# Mutations in a minibinder against a bacterial PIN domain protein

The target was a PIN domain-containing protein from bacteria, and the sequence used may represent a single domain of it. Its binding site spanned several helices and adjoining loops, mixing nonpolar side chains with acidic and basic ones.

Target sequence: MDYVTDTHSLVWYFTDDSRLSSNALNAFQTSETEGTVFVPAVVLAEIMFIARKGRITLSFDDTLKRIEESDNFEIAPLNAEILRTADKIEAELEMHDRIIVATALHYEASLITKDDILLKSGIVQTVW

Starting minibinder, 84 residues: QTAGERVVEILNELYGIENADPEYYQAFVDAVAEYDEAKNAGASIDELAEKRQAALKAFRALLEKEGLFSYFDYFYLRWLLLSQ

Folding the sequences together gives this model.
Amino acid sequence: MDYVTDTHSLVWYFTDDSRLSSNALNAFQTSETEGTVFVPAVVLAEIMFIARKGRITLSFDDTLKRIEESDNFEIAPLNAEILRTADKIEAELEMHDRIIVATALHYEASLITKDDILLKSGIVQTVW
Amino acid sequence: QTAGERVVEILNELYGIENADPEYYQAFVDAVAEYDEAKNAGASIDELAEKRQAALKAFRALLEKEGLFSYFDYFYLRWLLLSQ
């Protein structure tokens, strides 16, 4: 089973934050032996911005290091194929969410997210 | 202190928004309070999305009034609201 992570899920996973649900944690842990968690490039951009605010314990460099050191993570680049998919989504999503959902559609993966709009949208399969 | 008040406090610390135009600041504070109240009352997903968008629009208006808008500042409020 392949997954795509959103920003909250990845940050909470890497910081061992209890706000990560047990199902989300299980998805990350299961990927250690089977499948992949894709990290959209836009998620990395968001982490870079959040980390610079100094209110989380995770740095951007530590984020990249953990991804590179783990066999189960892959960075999903933002490319024209994903943007074509994003453009075809008929729901009203803000740009970053639209890109994240399109990444999940592109890789036929389940999205790890707490976002109530995405959980109820039915656009992709979600985990929380 | 409510979750919404905590969000405003963080933005005051980072951006000094309490020093912005008072009408814009108050409109933003009110929009965050409405989102927070709806969330605590168990409002529907559609209502929560509407109130979150209202808070985001009020923040954007405040930042634009002060000449400070960037898309990542919009995202940062979204991050704070969804982190609650």

All structures were computed, and each mutation's effect was inferred from the predicted interface rather than measured. Each variant was made from, and compared with, the best design so far, called the baseline.

## Variant 1: Trp79Val

Trp79, in binder helix 4, lay against the target's Thr7, His8, Val11 and Ile50, with a backbone hydrogen bond to His8. The Trp79Val variant was predicted to be a worse binder than the baseline and was dropped. It could not be placed reliably on the target, probably because valine was too small to cover the surface that the indole ring had occupied.

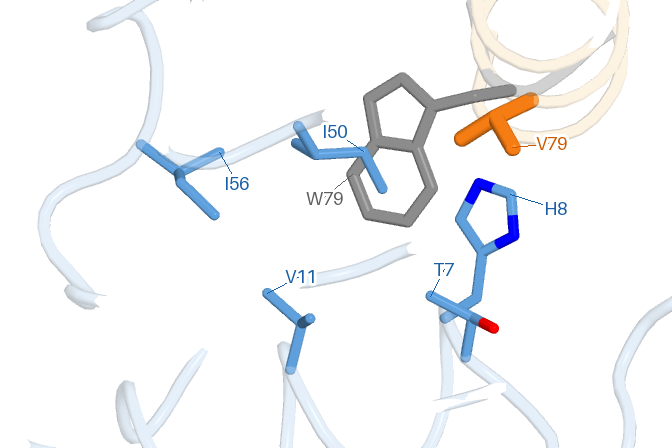
Trp79Val laid onto the earlier design's pose, with the old side chain gray, the new one orange and target Thr7, His8, Val11 and Ile50 blue. Throughout, dashed lines are the polar contacts of just the one model drawn; the description keeps to bonds found in a majority of the models.

## Variant 2: Trp79Thr

Trp79Thr put a small polar residue in place of the same ring, beside target His8, Val11 and Ile50. Binding was expected to decrease, and the starting design remained the baseline. Again no dependable binding mode emerged. Threonine and valine are similar in shape but differ in polarity, which suggested lost bulk as the shared problem.

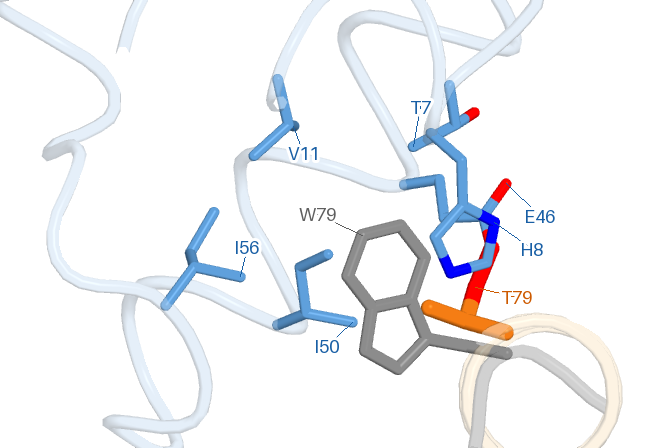
Trp79Thr near target Thr7, His8, Val11 and Ile50.

## Variant 3: Tyr76Gln

Tyr76, in binder helix 4, rested on the target's Phe49 and Lys53. Tyr76Gln was predicted to be detrimental to binding and was not kept. The variant's placement was uncertain. Glutamine may have given up the aromatic packing without supplying a compensating interaction.

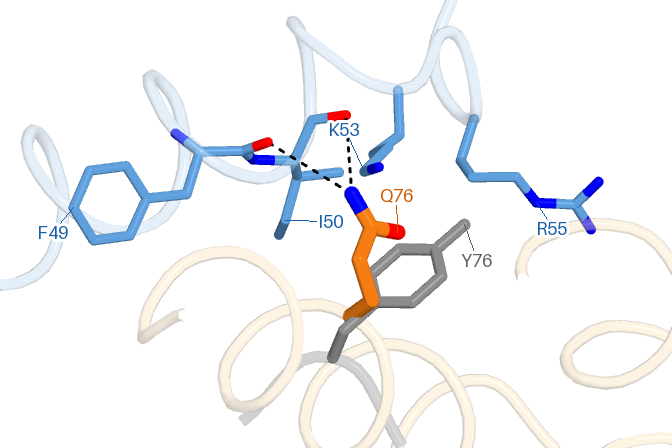
Tyr76Gln near target Phe49, Lys53 and Arg55.

## Variant 4: Phe75Asp

Phe75, also in binder helix 4, contacted the target's Glu46 and Ile50. The predicted affinity of Phe75Asp came out about even with the baseline, which was retained.

The binder shifted, and Asp75 met target Phe49. Binder Ile10 and Glu13 lost target Arg55, while helix 3 traded packing against target Asp116 for contacts with Ser121 and Ile117 and a salt bridge to Asp97. These gains may have offset the missing ring, so the tie did not show that Phe75 was idle.

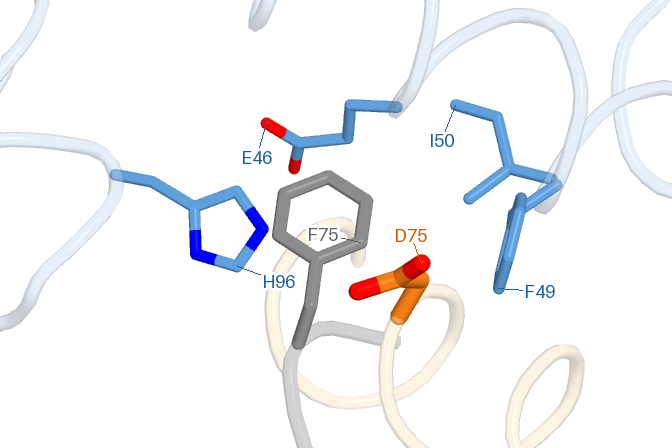
Phe75Asp near target Glu46, Phe49 and Ile50.

## Variant 5: Leu14Asp

Leu14, in binder helix 1, only grazed the target's Lys53 and Arg55. Leu14Asp was predicted to render the binder more potent, and this variant became the baseline.

Asp14 formed a salt bridge with target Arg55, and a carboxylate probably suited this basic patch better than a loosely placed hydrocarbon. Elsewhere, binder Ile45 gained contact with target Ile117, and binder Arg52 lost its salt bridge to target Asp116.

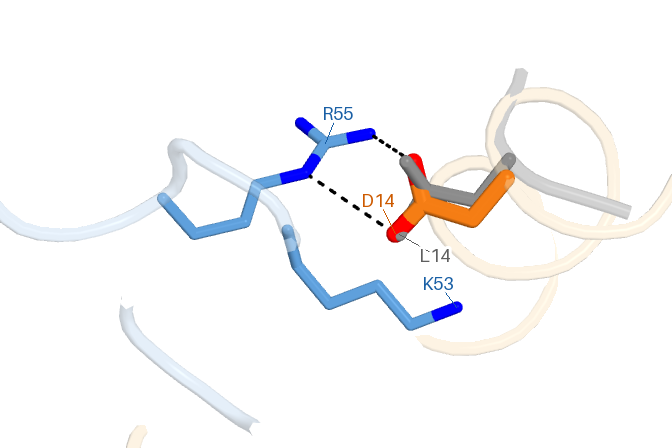
Leu14Asp near target Lys53 and Arg55.

## Variant 6: Trp79Thr

In the new baseline, binder Trp79 touched target Ile56 as well as Thr7, His8, Val11 and Ile50. The main point about Trp79Thr here was that it greatly weakened the modelled interaction, so tryptophan stayed. The variant had no well-defined placement, suggesting that the added salt bridge could not substitute for the ring's packing.

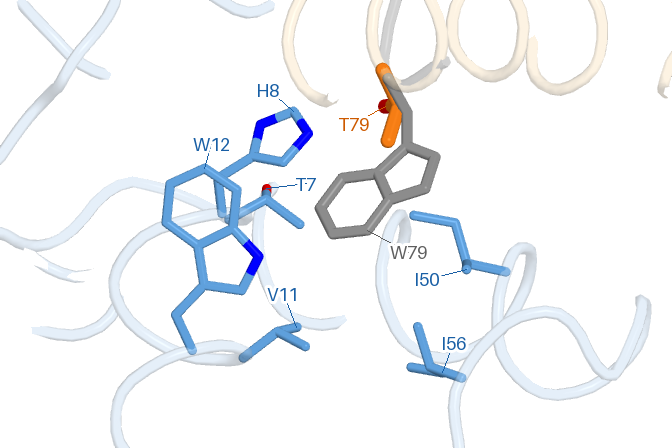
Trp79Thr near target His8, Val11, Trp12, Ile50 and Ile56.

## Variant 7: Tyr71Pro

Tyr71, early in binder helix 4, leaned on the target's His96. The Tyr71Pro variant was computed to be a better binder than the baseline and was carried forward.

Pro71 made no consistent target contact, and binder Arg78 lost a salt bridge to target Glu94, so the contacts did not explain the gain. Proline often suits the first turn of a helix and may have helped set the backbone.

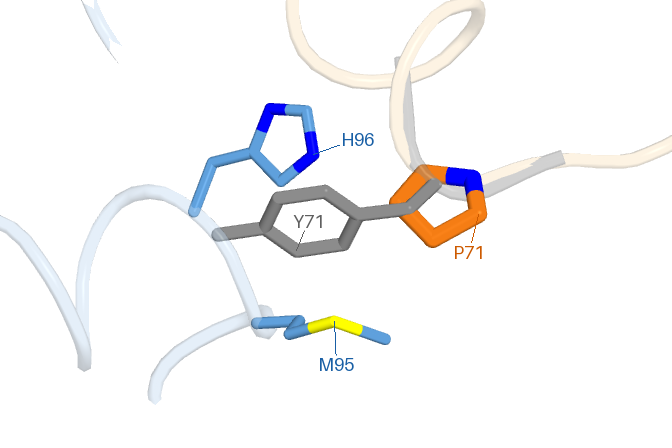
Tyr71Pro near target Met95 and His96, with the old binder laid onto the new pose.

## Variant 8: Tyr74Val + Tyr76Asp + Arg78Lys

Three residues in binder helix 4 changed together. Tyr74 had brushed target Glu94, Tyr76 had rested on target Phe49 and Lys53, and Arg78 had formed salt bridges with target Glu46 and Asp97. With Tyr74Val + Tyr76Asp + Arg78Lys, binding was expected to increase greatly, and all three entered the baseline.

Val74 settled against target Glu94. Asp76 kept the tyrosine's partners and added a salt bridge to target Arg55, which the neutral glutamine tried earlier could not have made. Lys78 lay against target His8 and paired with Asp97 and Asp115. Binder helix 3 gained contacts with target Asp116, Ile117 and Lys120, while binder Ile10 and Glu13 released target Arg55. Better charge matching plausibly contributed, but no single mutation could be credited.

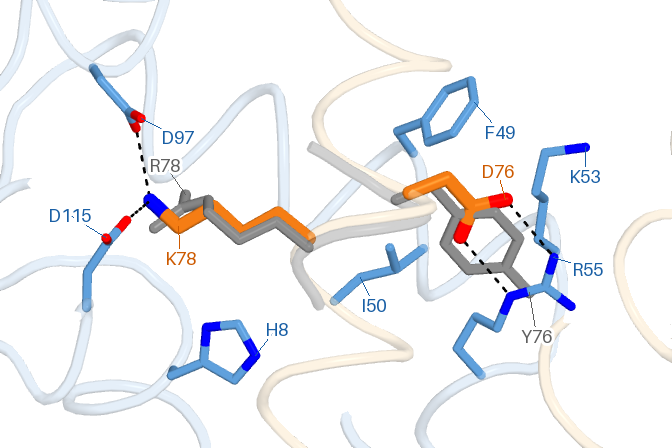
Arg78Lys and Tyr76Asp near target His8, Phe49, Arg55, Asp97 and Asp115.

## Variant 9: Phe75His + Lys78Asn + Leu82Trp

Along binder helix 4, Phe75 contacted target Thr7, Glu46 and Ile50, Lys78 bridged target Asp97 and Asp115, and Leu82 touched target His8 and Asp115. Phe75His + Lys78Asn + Leu82Trp was predicted to be highly detrimental and was discarded.

His75 hydrogen-bonded to target Glu46 but lost Ile50, and Asn78 made neither salt bridge. Trp82 kept the leucine's partners, while binder Trp79 lost its backbone hydrogen bond to target His8. Removing the positive charge beside two aspartates was a likely cost, though it was not isolated.

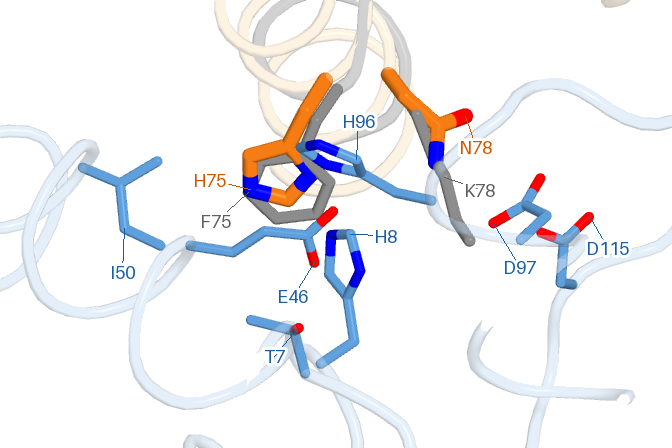
Phe75His and Lys78Asn near target Glu46, Ile50, Asp97 and Asp115.

## Variant 10: Arg60Tyr + Phe72Leu + Ser83His

Arg60, in binder helix 3, paired with target Glu94. In helix 4, Phe72 sat among target Ala45, Glu46, Phe49 and His96, and Ser83 hydrogen-bonded to target His8 and Arg19. The computed affinity of Arg60Tyr + Phe72Leu + Ser83His came out far behind, leaving the baseline unchanged.

Tyr60 had no lasting contact, Leu72 no longer reached target Ala45, and His83 kept the backbone bond to target Arg19 but lost the bond to His8. Binder Val74 and Trp79 also lost some packing. Poorer seating of helix 4 seemed likely, although the three effects could not be separated.

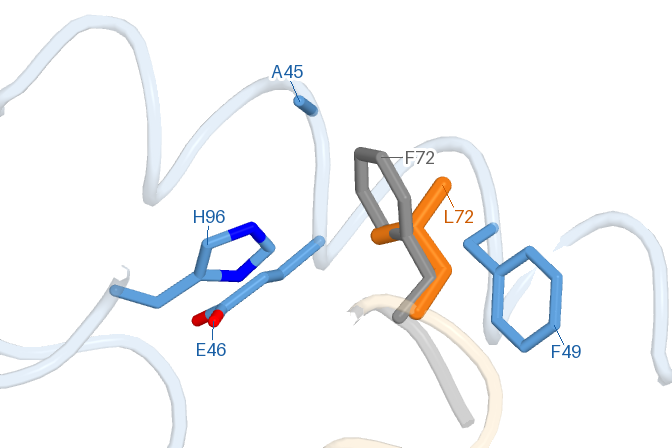
Phe72Leu near target Ala45, Glu46, Phe49 and His96.

## Variant 11: Asp73Ile

Asp73, in binder helix 4, made only glancing contact with the target's Phe49. Asp73Ile was predicted to make the binder far more potent and was adopted into the baseline.

Ile73 touched target Phe49 just as lightly, so the contacts offered no explanation. Replacing aspartate, a poor helix former, may have stabilized helix 4 or removed an unfavorable charge near binder Asp76.

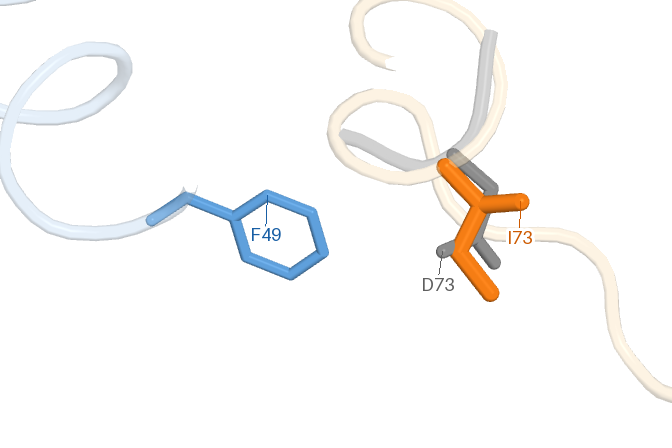
Asp73Ile near target Phe49.

## Variant 12: Arg60Met

Arg60Met removed the charge that paired this binder helix 3 position with target Glu94. The mutation left the predicted interaction essentially alone and was not kept. Met60 had no persistent target contact, while binder Leu56 came against target Glu94. The salt bridge was apparently dispensable, or the new packing made up for it.

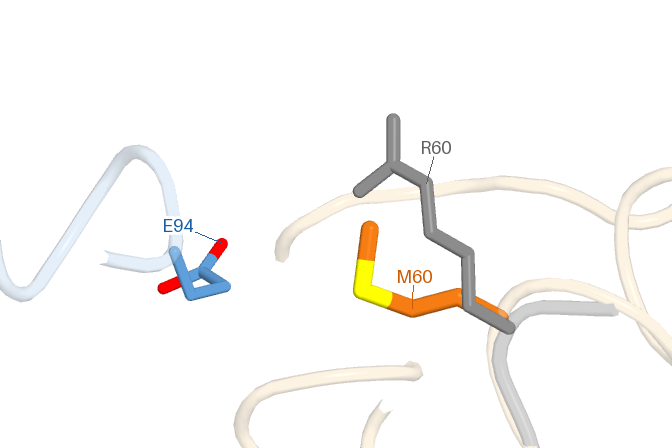
Arg60Met near target Glu94.

## Variant 13: Lys78His

Binder Lys78 lay against target His8 and formed salt bridges with Asp97 and Asp115. The Lys78His variant was modelled as a far worse binder than the baseline, so lysine was retained.

His78 hydrogen-bonded to target Asp115 but made neither salt bridge. Binder Ile45 lost target Asp116 and Leu119, and binder Leu82 lost a backbone hydrogen bond to target Lys114. This single mutation suggested that the acidic pocket needed a positive charge on a long side chain, which the shorter, mostly neutral histidine could not supply.

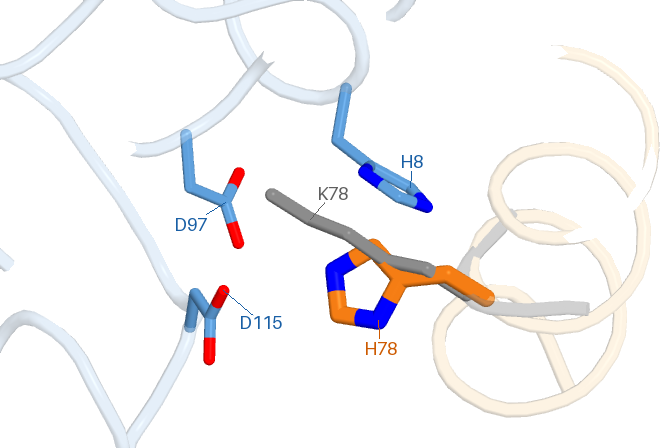
Lys78His near target His8, Asp97 and Asp115.

## Variant 14: Lys57Asp

Lys57, in binder helix 3, formed a salt bridge with the target's Glu92. With Lys57Asp, binding was expected to stay about level, and the baseline stood. Asp57 made no regular contact with the target. Tolerance of a charge reversal suggested that this ion pair contributed little, perhaps because water screened it.

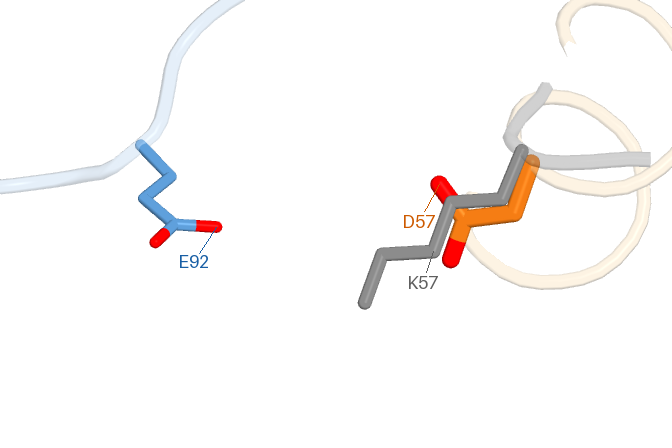
Lys57Asp near target Glu92.

## Variant 15: Ile73Leu

Binder Ile73 skimmed the target's Phe49. Ile73Leu was predicted to be roughly neutral for binding, and isoleucine stayed. Leu73 made the same marginal contact. This fitted the idea that the earlier gain came from exchanging aspartate for a nonpolar residue, with its exact shape mattering little.

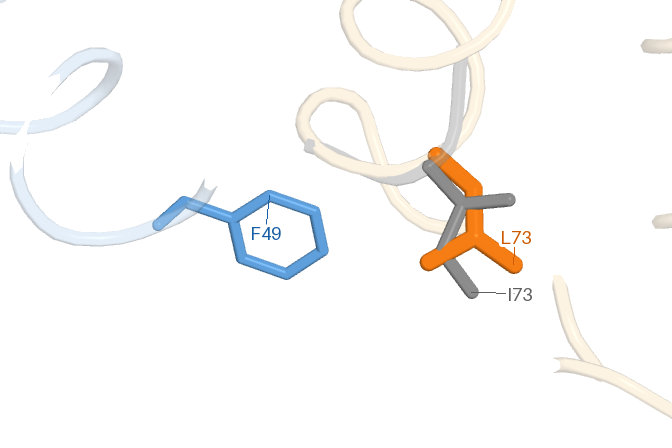
Ile73Leu near target Phe49.

## Variant 16: Ala49Asn + Arg52Tyr + Leu56Asp

In binder helix 3, Ala49 fitted against target Asp116, Ile117 and Lys120, Arg52 paired with target Asp115 and Asp116, and Leu56 lightly touched target Glu94 and Ile117. The predicted affinity of Ala49Asn + Arg52Tyr + Leu56Asp fell far behind the baseline, and the variant was dropped.

Asn49 retained only target Asp116, Tyr52 retained only target Ile117, and Asp56 had no stable partner. Binder Asp46 exchanged packing against target Lys120 for a salt bridge. The loss of arginine's charge and crowding at the alanine position were both plausible causes.

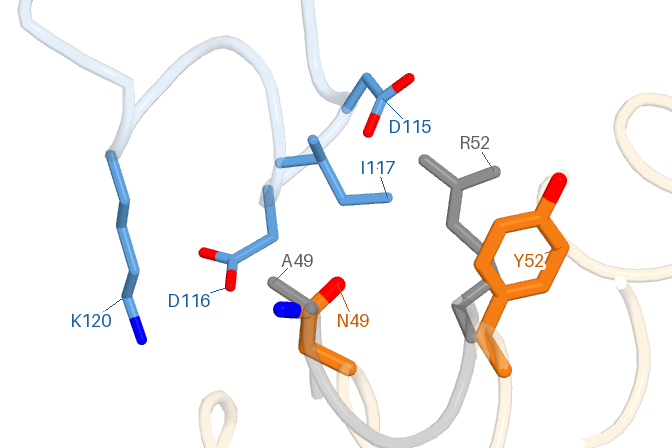
Ala49Asn and Arg52Tyr near target Asp115, Asp116, Ile117 and Lys120.

## Variant 17: Lys57Arg + Phe72Gly + Lys78Arg

Binder Lys57 paired with target Glu92, Phe72 lay among target Ala45, Glu46, Phe49 and His96, and Lys78 bridged target Asp97 and Asp115. Lys57Arg + Phe72Gly + Lys78Arg was predicted to leave the binder far less potent and was not adopted.

Arg57 preserved its salt bridge, Gly72 scarcely reached target Phe49, and Arg78 paired with target Glu46 and Asp97, giving up Asp115. Binder Leu82 and Ser83 lost hydrogen bonds to target Lys114 and His8, respectively. Glycine probably left a cavity and loosened the helix, though the altered pairing of Arg78 may also have mattered.

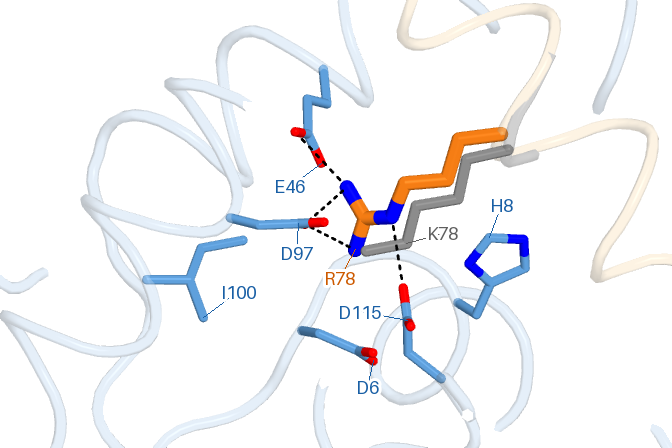
Lys78Arg near target His8, Glu46, Asp97 and Asp115.

## The top-ranked design and what the predictions favor

Variant 11 ranked best overall, with far better predicted binding than the start. It carried Leu14Asp + Tyr71Pro + Asp73Ile + Tyr74Val + Tyr76Asp + Arg78Lys, and its interface was modelled with confidence.

Final sequence: QTAGERVVEILNEDYGIENADPEYYQAFVDAVAEYDEAKNAGASIDELAEKRQAALKAFRALLEKEGLFSPFIVFDLKWLLLSQ

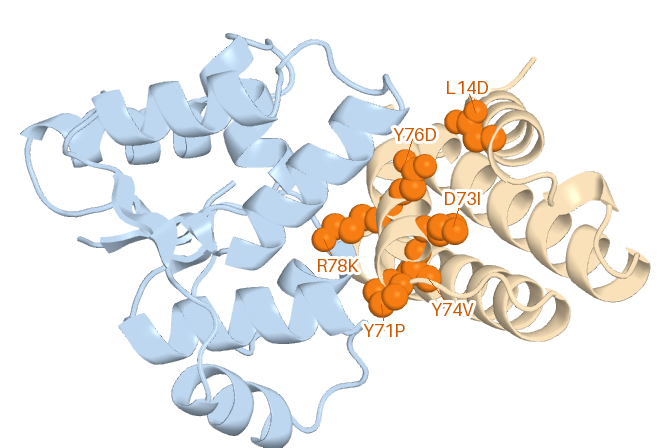
The final complex, with the target pale blue, the binder pale orange and side chains that differ from the start shown as orange spheres.

The predictions favored an interface carried by binder helix 4. The clearest preferences were a large aromatic at position 79, covering target Thr7, His8, Val11 and Ile50, and lysine at 78, between target Asp97 and Asp115. Binder Phe72 against target Phe49 and His96 also appeared valuable, as did a small Ala49 and a positive Arg52 facing target Asp116, although these were changed only in combinations.

Around that core, the favored binder offered acidic residues to target Arg55 from position 14 and, less certainly, 76. It had proline at 71 and either isoleucine or leucine at 73, while its charges at 57 and 60 were individually replaceable. The predictions argued against small residues at binder position 79, a neutral residue at 78, glutamine at 76, aspartate at 73 and, more tentatively, shrinking Phe72.